# Side-chain edits to a minibinder for a 4'-phosphopantetheinyl transferase

The starting design was a 79-residue minibinder with three helices, modelled against the 4'-phosphopantetheinyl transferase of Desulfocicer vacuolatum. All structures and binding outcomes described here were computed, not measured.

Target sequence: MIPGHHGGLSPRGAGVLFPVVMQVPLHIRELSPKKRLKALGMLARQSVRFSARRAGVVMGTFPKGDQGQPLPWGGVHWSLSHKPCHVAGVVSRRPVGIDIEEIKPVAPGLFRRICSKGETRLFHDVLREIVFFRCFTAKEAVLKLHGIGLIGLKDVSVVSVDGPLHLKLSYKGVVTRVEHFMSDGHVASIAGGQSHVVWTGP

Starting design: MKTLREKLEEEYEDLKEEFKQFVLLGISKGWFGDDDVEYIDDNYFDLDNVNPKDPEFKKVVKWYKDQLKRLEKKIKELE

Predicted complex (target, then binder):
């Protein structure tokens, strides 16, 4: 490496993920609902560009398929997620999924729609809303990894809880490790089949 | 002790909150079309105007709407 000429653009190693979580500035939060959602999408794309810079890859544009799903650009996969107060983004040379949610009270029926009793029993001494958002963001990340929308939710399940920051999920017999990042009342989940994840937080 | 009417009214409000949470959760996940977002936020939410394009999401939304109508009818029958 040549001193002074090596920015953060070089790869740091095959299989390392560099997800970026960013706080949403107040002026975006104050927009009307439609304008706010559009601005959040643009900010989330910026987090993907920061991830690309840290991973040392070029991310040109954000191609989408007919159903709005991310498509790779030049062999670079990308995933993003946004909520009113936080956005998240990541790139990878392999398929990848990321999802973020704010931890909030959850209606019992919605909880049961997303988390089975069997899945819930895998958690010990974990607050109910933490169980829900760990499960939900992990399931969304795995579906994004496979390029599947809401229809795939019924086919994804938590099969083990590996401490406070890791889960294993099964989708149609394929087991994927998921890692969480928790910040400012939010949980993010990443799925990419990689052994090492380096988060950048707000 | 809660009356039958009070139980049904509570069930209705609980289901309405559940439906609202389901919709709000789905907005940022792209489950709704862009045109639907203009009329949906935390401060006002018209359950009758939730009309998603995705077939699986349509099924779930229809289920919520049907259950709310069923409960409303039962409550009215106790008047």
């Amino acid at each position: 490496m040549i001193p002074g000429h090596h920015g953060g653009l070089s790869p740091r190693g095959a299989g390392v993920l560099f997800p970026v979580v960013m706080q949403v500035p107040l002026h975006i939060r104050e927009l009307s609902p439609k304008k706010r959602l559009k601005a959040l999408g643009m900010l989330a794309r910026q987090s993907v560009r920061f991830s690309a810079r840290r991973a040392g890859v070029v991310m040109g544009t954000f191609p989408k398929g007919d159903q709005g799903q991310p498509l790779p650009w030049g062999g670079v996969h990308w995933s993003l997620s946004h909520k009113p107060c936080h956005v998240a983004g990541v790139v990878s040379r392999r398929p990848v999924g990321i999802d973020i949610e704010e931890i909030k009270p959850v209606a019992p029926g919605l909880f049961r729609r997303i988390c089975s009793k069997g899945e819930t029993r895998l958690f010990h001494d974990v607050l109910r809303e933490i169980v829900f958002f760990r499960c939900f963001t992990a399931k969304e990340a795995v579906l994004k990894l496979h390029g599947i929308g809401l229809i795939g939710l019924k086919d994804v399940s938590v099969v083990s809880v590996d401490g406070p920051l890791h889960l294993k999920l099964s989708y149609k017999g394929v087991v994927t490790r998921v890692e969480h990042f928790m910040s400012d009342g939010h949980v993010a989940s990443i799925a990419g089949g990689q052994s090492h994840v380096v988060w950048t937080g707000p | 002790m809660k009356t039958l009417r009070e139980k049904l009214e509570e069930e209705y409000e609980d289901l309405k909150e559940e439906f609202k949470q389901f919709v709000l959760l789905g907005i940022s996940k792209g489950w709704f079309g862009d045109d639907d977002v203009e009329y949906i936020d935390d401060n006002y939410f018209d359950l009758d105007n939730v009309n998603p394009k995705d077939p699986e999401f349509k099924k779930v939304v229809k289920w919520y709407k049907d259950q709310l109508k069923r409960l409303e009818k039962k409550i009215k029958e106790l008047e």

Binder helix 1 laid E18, Q21, F22 and L25 across a largely nonpolar target surface formed by V106, A107, G109, L110, F132 and F136. In the following loop, S28 hydrogen-bonded to target H82 and K83, and K29 formed salt bridges with target D99 and E101. Helix 2 faced target P33, K34 and L37, while helix 3 reached target R113, L150 and I151.

Edits are numbered along the binder. Each mutant was made from, and compared with, the working design, the most favorable sequence up to that point.

## 1. Helices 1 and 3

L25→T + V60→Y + W63→Y caused a large decrease in predicted affinity. L25 had rested against target L110, F132 and F136, whereas the smaller, polar threonine reached only F136. Y60 leaned on target R113 and L150, and position 63 stayed marginal. The binder shifted, and its K29 traded target E101 for E140. Reduced nonpolar burial at 25 may explain the decrease, although that edit was not isolated.

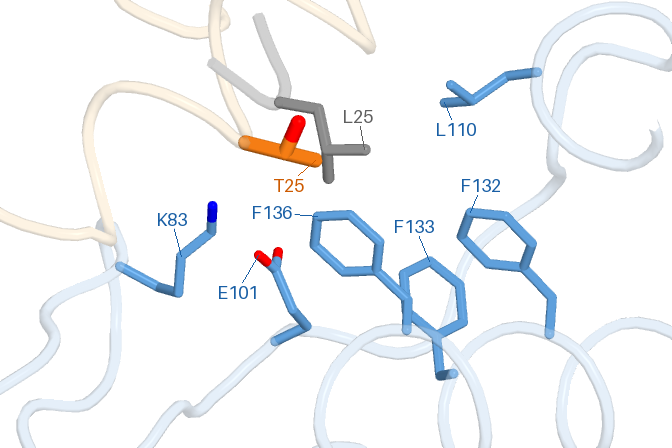
L25→T near target L110, F132 and F136, with the old side chain gray, the new one orange and target residues blue. Throughout, dashed lines are the polar contacts of just the one model drawn; the text counts only contacts that most of the models share.

## 2. Helix 3

With V60→I + W63→E, predicted affinity increased, and this mutant became the working design. Both positions only grazed target R113 before and after, with I60 also brushing target L150. Binder E18 lost contact with target A107. Glutamate may suit the vicinity of a positive arginine better than tryptophan, but no salt bridge appeared, and the contacts did not explain the gain.

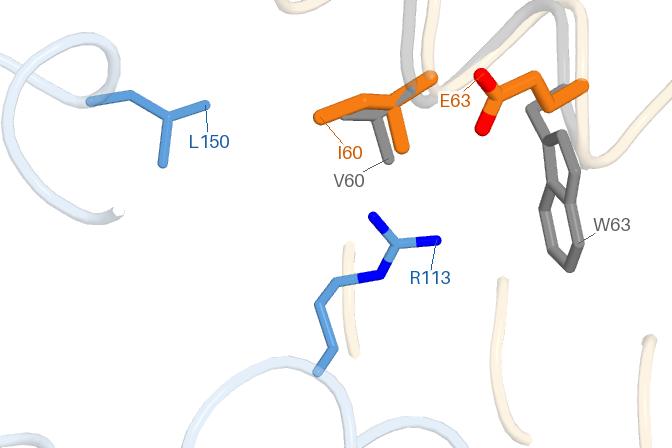
V60→I + W63→E with target R113 and L150.

## 3. Helix 1

Predicted affinity decreased sharply with E18→T + Q21→E, and the binder could not be placed reliably. E18 had lain against target G109 and L110, while Q21 hydrogen-bonded to the backbone of target P105 and A107. Glutamate lacks glutamine's amide hydrogen donor and threonine has a shorter reach, so either edit could have disturbed this patch.

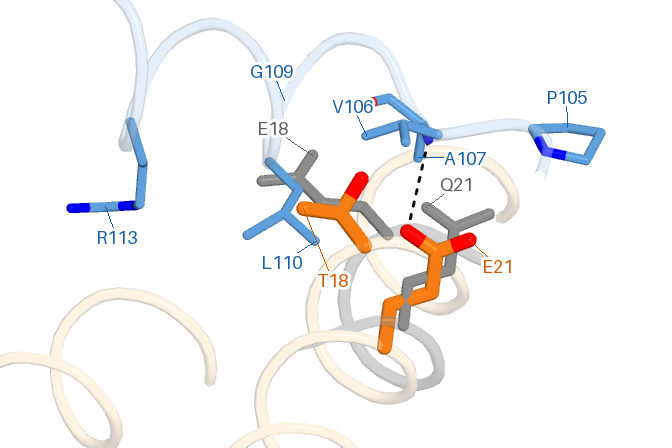
E18→T + Q21→E beside target P105, V106, A107, G109 and L110.

## 4. Helix 1, the following loop and helix 3

F22→V + K29→M + F57→I decreased predicted affinity. V22 kept target L110 but no longer reached R113, and I57 preserved the contact with target L150. Methionine at 29 lay against target F136 and E140, giving up lysine's salt bridges to D99 and E101 and its hydrogen bond to the I100 backbone. Removing a positive charge from this acidic site was a plausible cost.

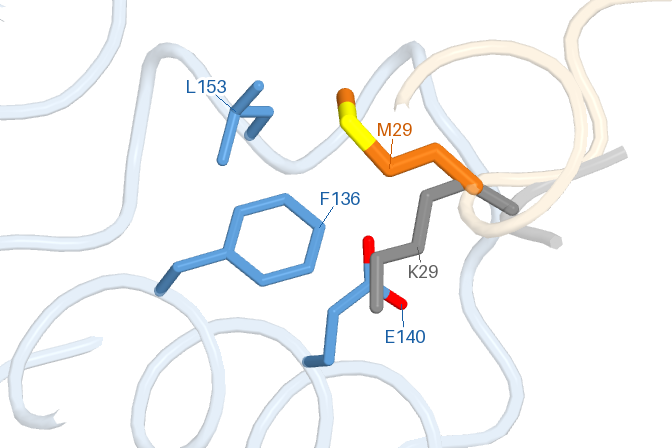
K29→M near target F136, E140 and L153, with the old binder laid onto the new pose.

## 5. Helices 1 and 2

E18→R + D41→L produced a steep decrease in predicted affinity and left the binding mode uncertain. In the working design, D41 touched target P33 and formed a salt bridge with R36, which leucine cannot make. Arginine at 18 would also bring positive charge near target R113. Both edits may have worked against the target's basic residues.

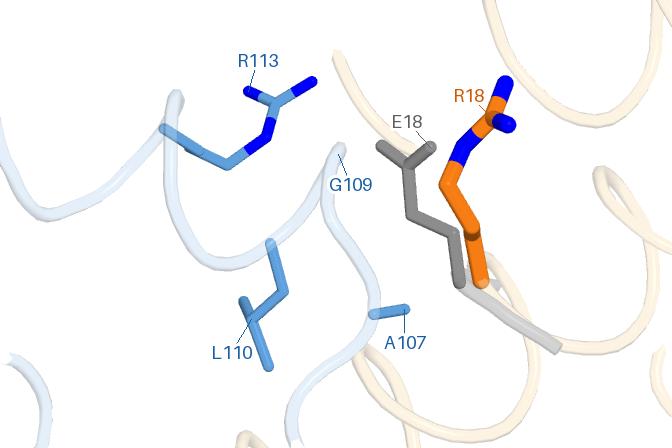
E18→R near target A107, G109, L110 and R113.

## 6. All three helices

For Q21→E + D41→E + F57→N, the decrease in predicted affinity was large. E21 retained a hydrogen bond to target A107 but lost P105 and V106. E41 touched target P33 without bridging to R36, and N57 still met target L150. Binder Y64 also lost its hydrogen bond to target R113. As in mutant 3, a carboxylate at 21 seemed a poor substitute for the amide.

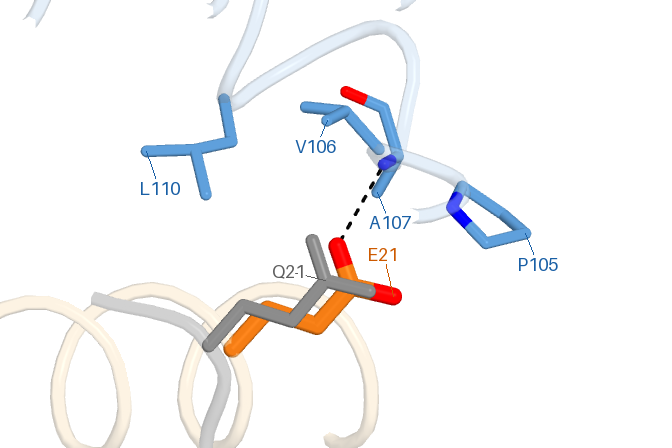
Q21→E beside target P105, V106, A107 and L110.

## 7. Helices 1 and 3

Predicted affinity decreased greatly after E18→D + F22→Y + E56→L. D18 gained hydrogen bonds to the backbone of target G109 and L110, and Y22 kept phenylalanine's partners, target L110 and R113. L56 left target I151 and only skimmed L150. Elsewhere, binder L25 lost target F132 and binder V37 lost target L37, so looser nonpolar packing may have outweighed the new bonds.

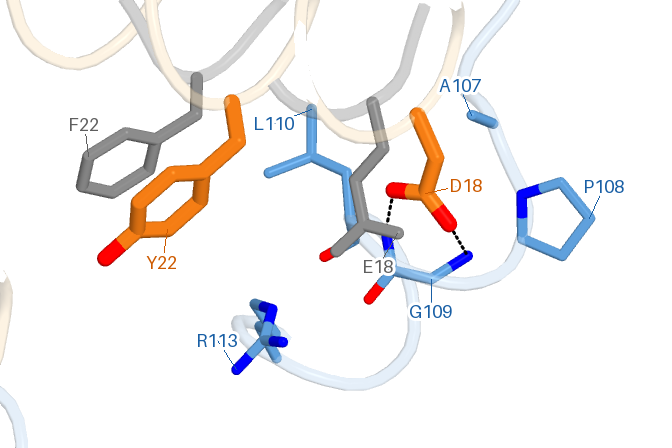
E18→D + F22→Y with target A107, G109, L110 and R113.

## 8. Helix 1

E18→L + F22→Q markedly decreased predicted affinity, and no dependable complex emerged. Both original side chains had touched target L110, with F22 also meeting R113. The edits removed a negative charge near that arginine and put a polar amide where a ring had covered the leucine. Either could have been responsible.

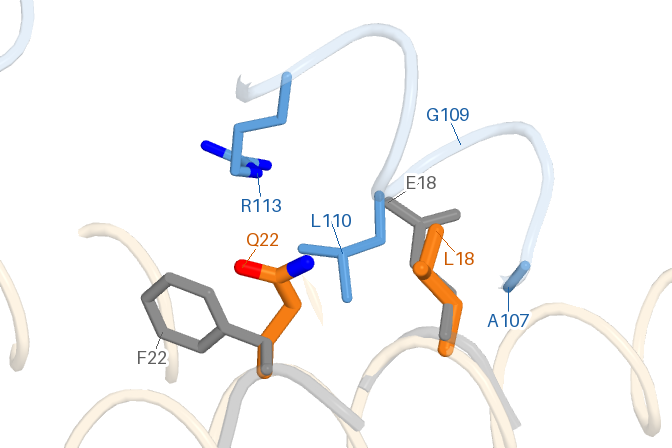
E18→L + F22→Q near target G109, L110 and R113, with the mutant laid onto the earlier design's pose.

## 9. Helices 1 and 2

A decrease in predicted affinity followed F22→I + D41→F. I22 held target L110 but not R113, while F41 kept target P33 and forfeited the R36 salt bridge. Binder L25 also lost target F132. A new salt bridge between binder E63 and target R113 apparently did not compensate.

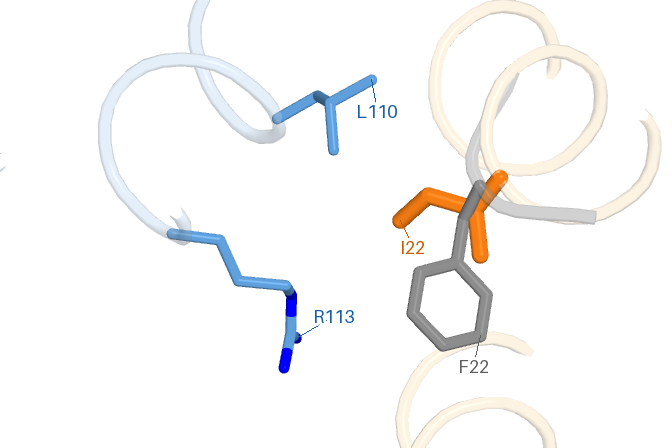
F22→I with target L110 and R113.

## 10. The loop after helix 1, and helix 3

K29→R + Y64→P decreased predicted affinity by a wide margin. Arginine kept the charge but left target D99 and E101, pairing with E140 and the I148 backbone instead. Proline abandoned tyrosine's hydrogen bond and packing with target R113 and may have distorted helix 3. The two effects could not be separated.

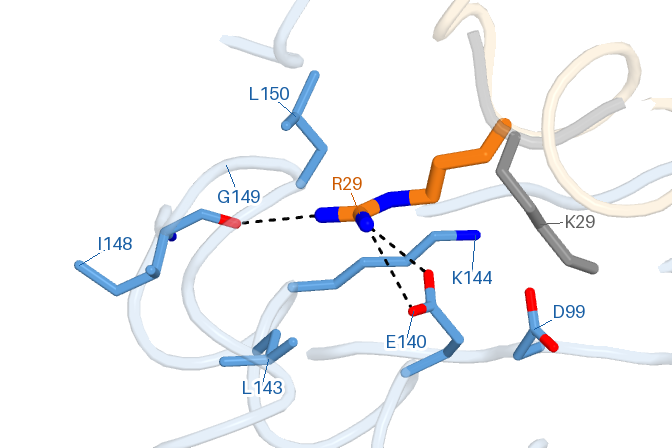
K29→R among target D99, E140, K144 and I148.

## 11. Helix 1 and the following loop

With E18→L + F22→W + K29→R, predicted affinity decreased steeply and the binder's position was unresolved. The edits removed the acid beside target G109, enlarged the ring against target L110 and R113, and replaced the lysine held by target D99 and E101. Crowding by the bulkier side chains was possible, but there were no trustworthy contacts to confirm it.

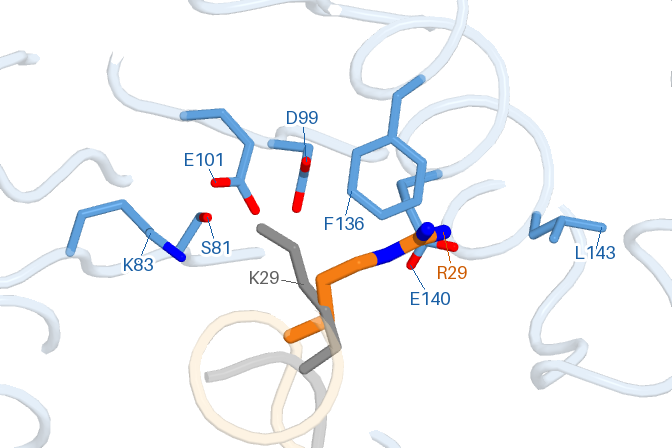
K29→R near target D99, E101, F136 and E140, with the mutant laid onto the earlier design's pose.

## 12. Helix 3

F57→Q + Y64→A led to a decrease in predicted affinity. Q57 made only slight contact with target L150, and A64 could neither cover target R113 nor hydrogen-bond to it. Binder E18 picked up a salt bridge to R113, but binder D41 lost its bridge to target R36. As in mutant 10, removing the tyrosine may have contributed.

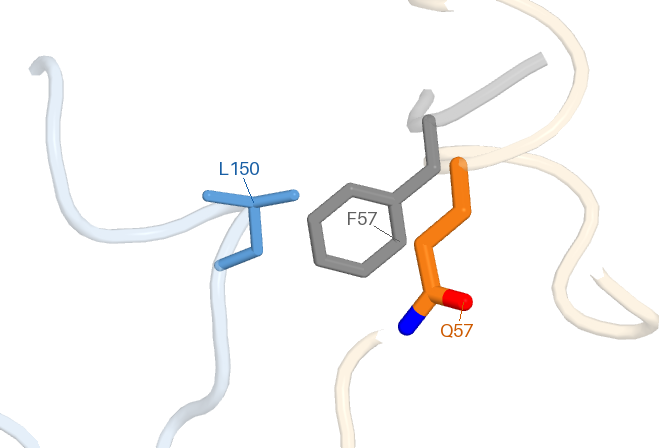
F57→Q beside target L150.

## 13. Helices 1 and 2

Predicted affinity decreased substantially with Q21→Y + D41→Y, and the mutant had no reliable placement. Rings replaced both the amide that bonded to the backbone of target P105 and A107 and the acid that paired with target R36. Tyrosine was probably ill suited to reproducing either interaction.

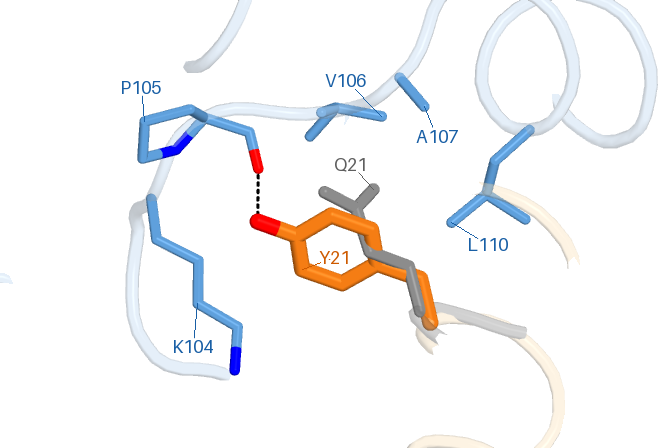
Q21→Y beside target K104, P105, V106 and A107.

## 14. Helices 1 and 3

F22→I + F57→M + I60→K left predicted affinity essentially unchanged, and the edits were not kept. I22 again touched only target L110, M57 grazed target L150, and K60 had no lasting partner. Binder E18 gained a salt bridge to target R113, while binder D41 lost its bridge to target R36. The result suggested that neither phenylalanine was indispensable.

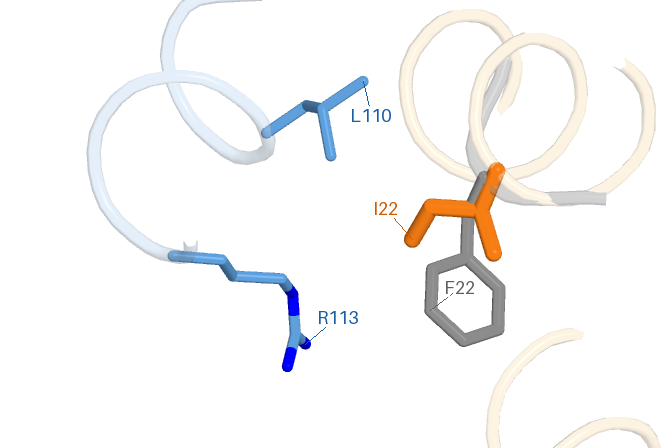
F22→I near target L110 and R113.

## 15. Helix 1

L25→D + I27→E brought a large decrease in predicted affinity, with no credible binding mode. L25 had sat among target L110, F132 and F136, and I27 had met target L37 in the starting design. Burying carboxylates against such nonpolar surfaces strips them of water without supplying a partner, a likely reason for the decrease.

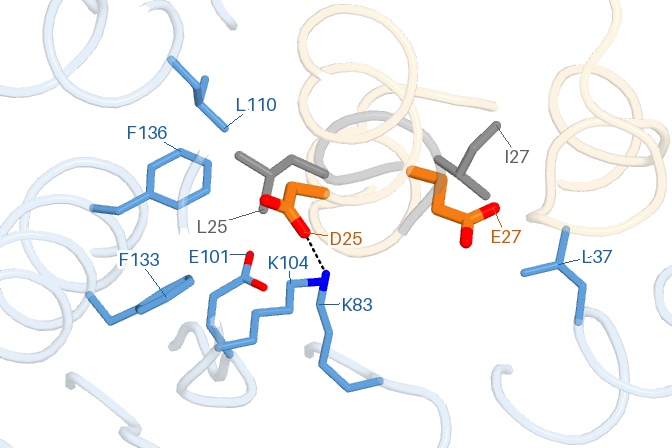
L25→D + I27→E with target L37, L110, F133 and F136.

## 16. Helices 2 and 3

D41→E + D42→N + F57→A increased predicted affinity, and the working design took on all three edits. E41 preserved the contact with target P33 and the salt bridge to R36. N42 newly brushed P33, and binder D34 gained contact with target K34. A57 only skimmed target L150, so a large side chain there appeared unnecessary. No single edit could be credited.

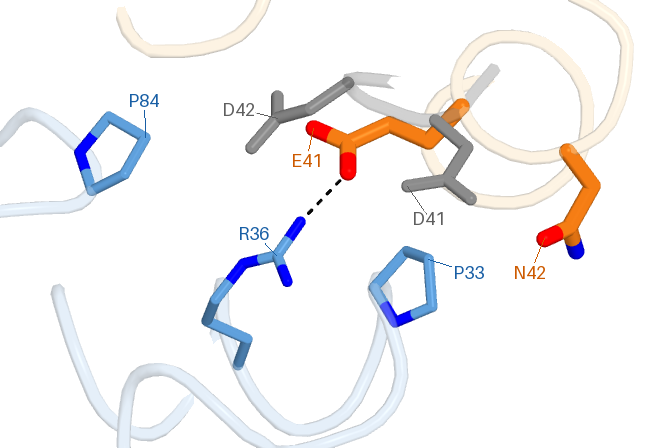
D41→E + D42→N with target P33, R36 and P84.

## 17. The loops flanking helix 2

Predicted affinity stayed about level with G33→N + N43→D, which were not carried forward. Neither position engaged the target consistently before or after. Elsewhere, the backbone of binder L24 gained a hydrogen bond to target K83, while binder V37 lost target L37, among other rearrangements that may have offset one another.

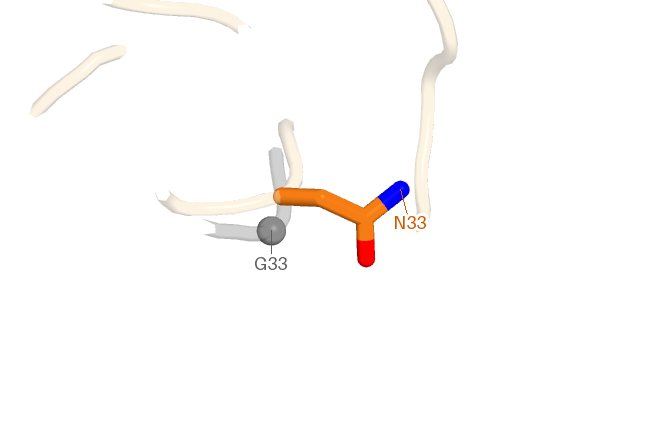
G33→N, with no target residue close enough to be drawn.

## Final design

Mutant 16 was the best overall, carrying D41→E + D42→N + F57→A + V60→I + W63→E. Its predicted affinity exceeded that of the start, and its interface was modelled with confidence.

Final sequence: MKTLREKLEEEYEDLKEEFKQFVLLGISKGWFGDDDVEYIENNYFDLDNVNPKDPEAKKIVKEYKDQLKRLEKKIKELE

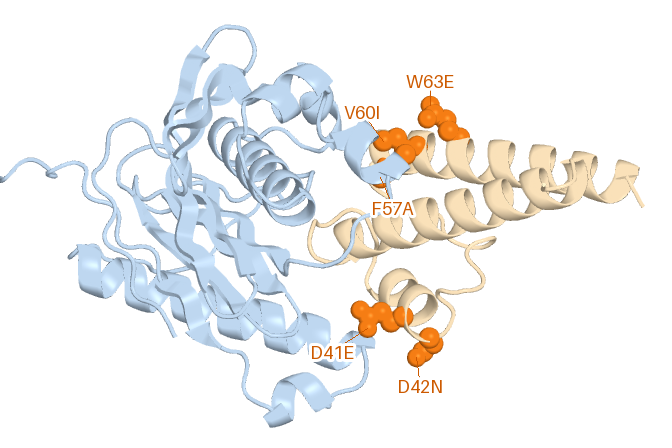
The final complex, with the target pale blue, the binder pale orange and side chains that differ from the start as orange spheres.

## What the predictions favor

Because edits were always combined, these preferences are inferences. On binder helix 1, the predictions favored leucine at 25 against target L110, F132 and F136, and a nonpolar residue at 22, either phenylalanine or possibly isoleucine, over target L110. They favored glutamine at 21 for the target backbone around A107, and glutamate at 18 beside target G109 and L110.

The polar anchors were lysine at binder 29 for target D99 and E101, an acid at 41 for target R36, and tyrosine at 64 for target R113. Binder S28 and D35, never edited, bonded to target H82 and K34, respectively. The gains came with edits at the interface margins, where binder positions 57 and 63 did not need large aromatic residues.

The predictions argued against polar or charged residues at binder 25, an acid or ring at 21, and nonpolar residues at 41. Every mutant that replaced E18, K29 or Y64 decreased predicted affinity, even when the charge was preserved.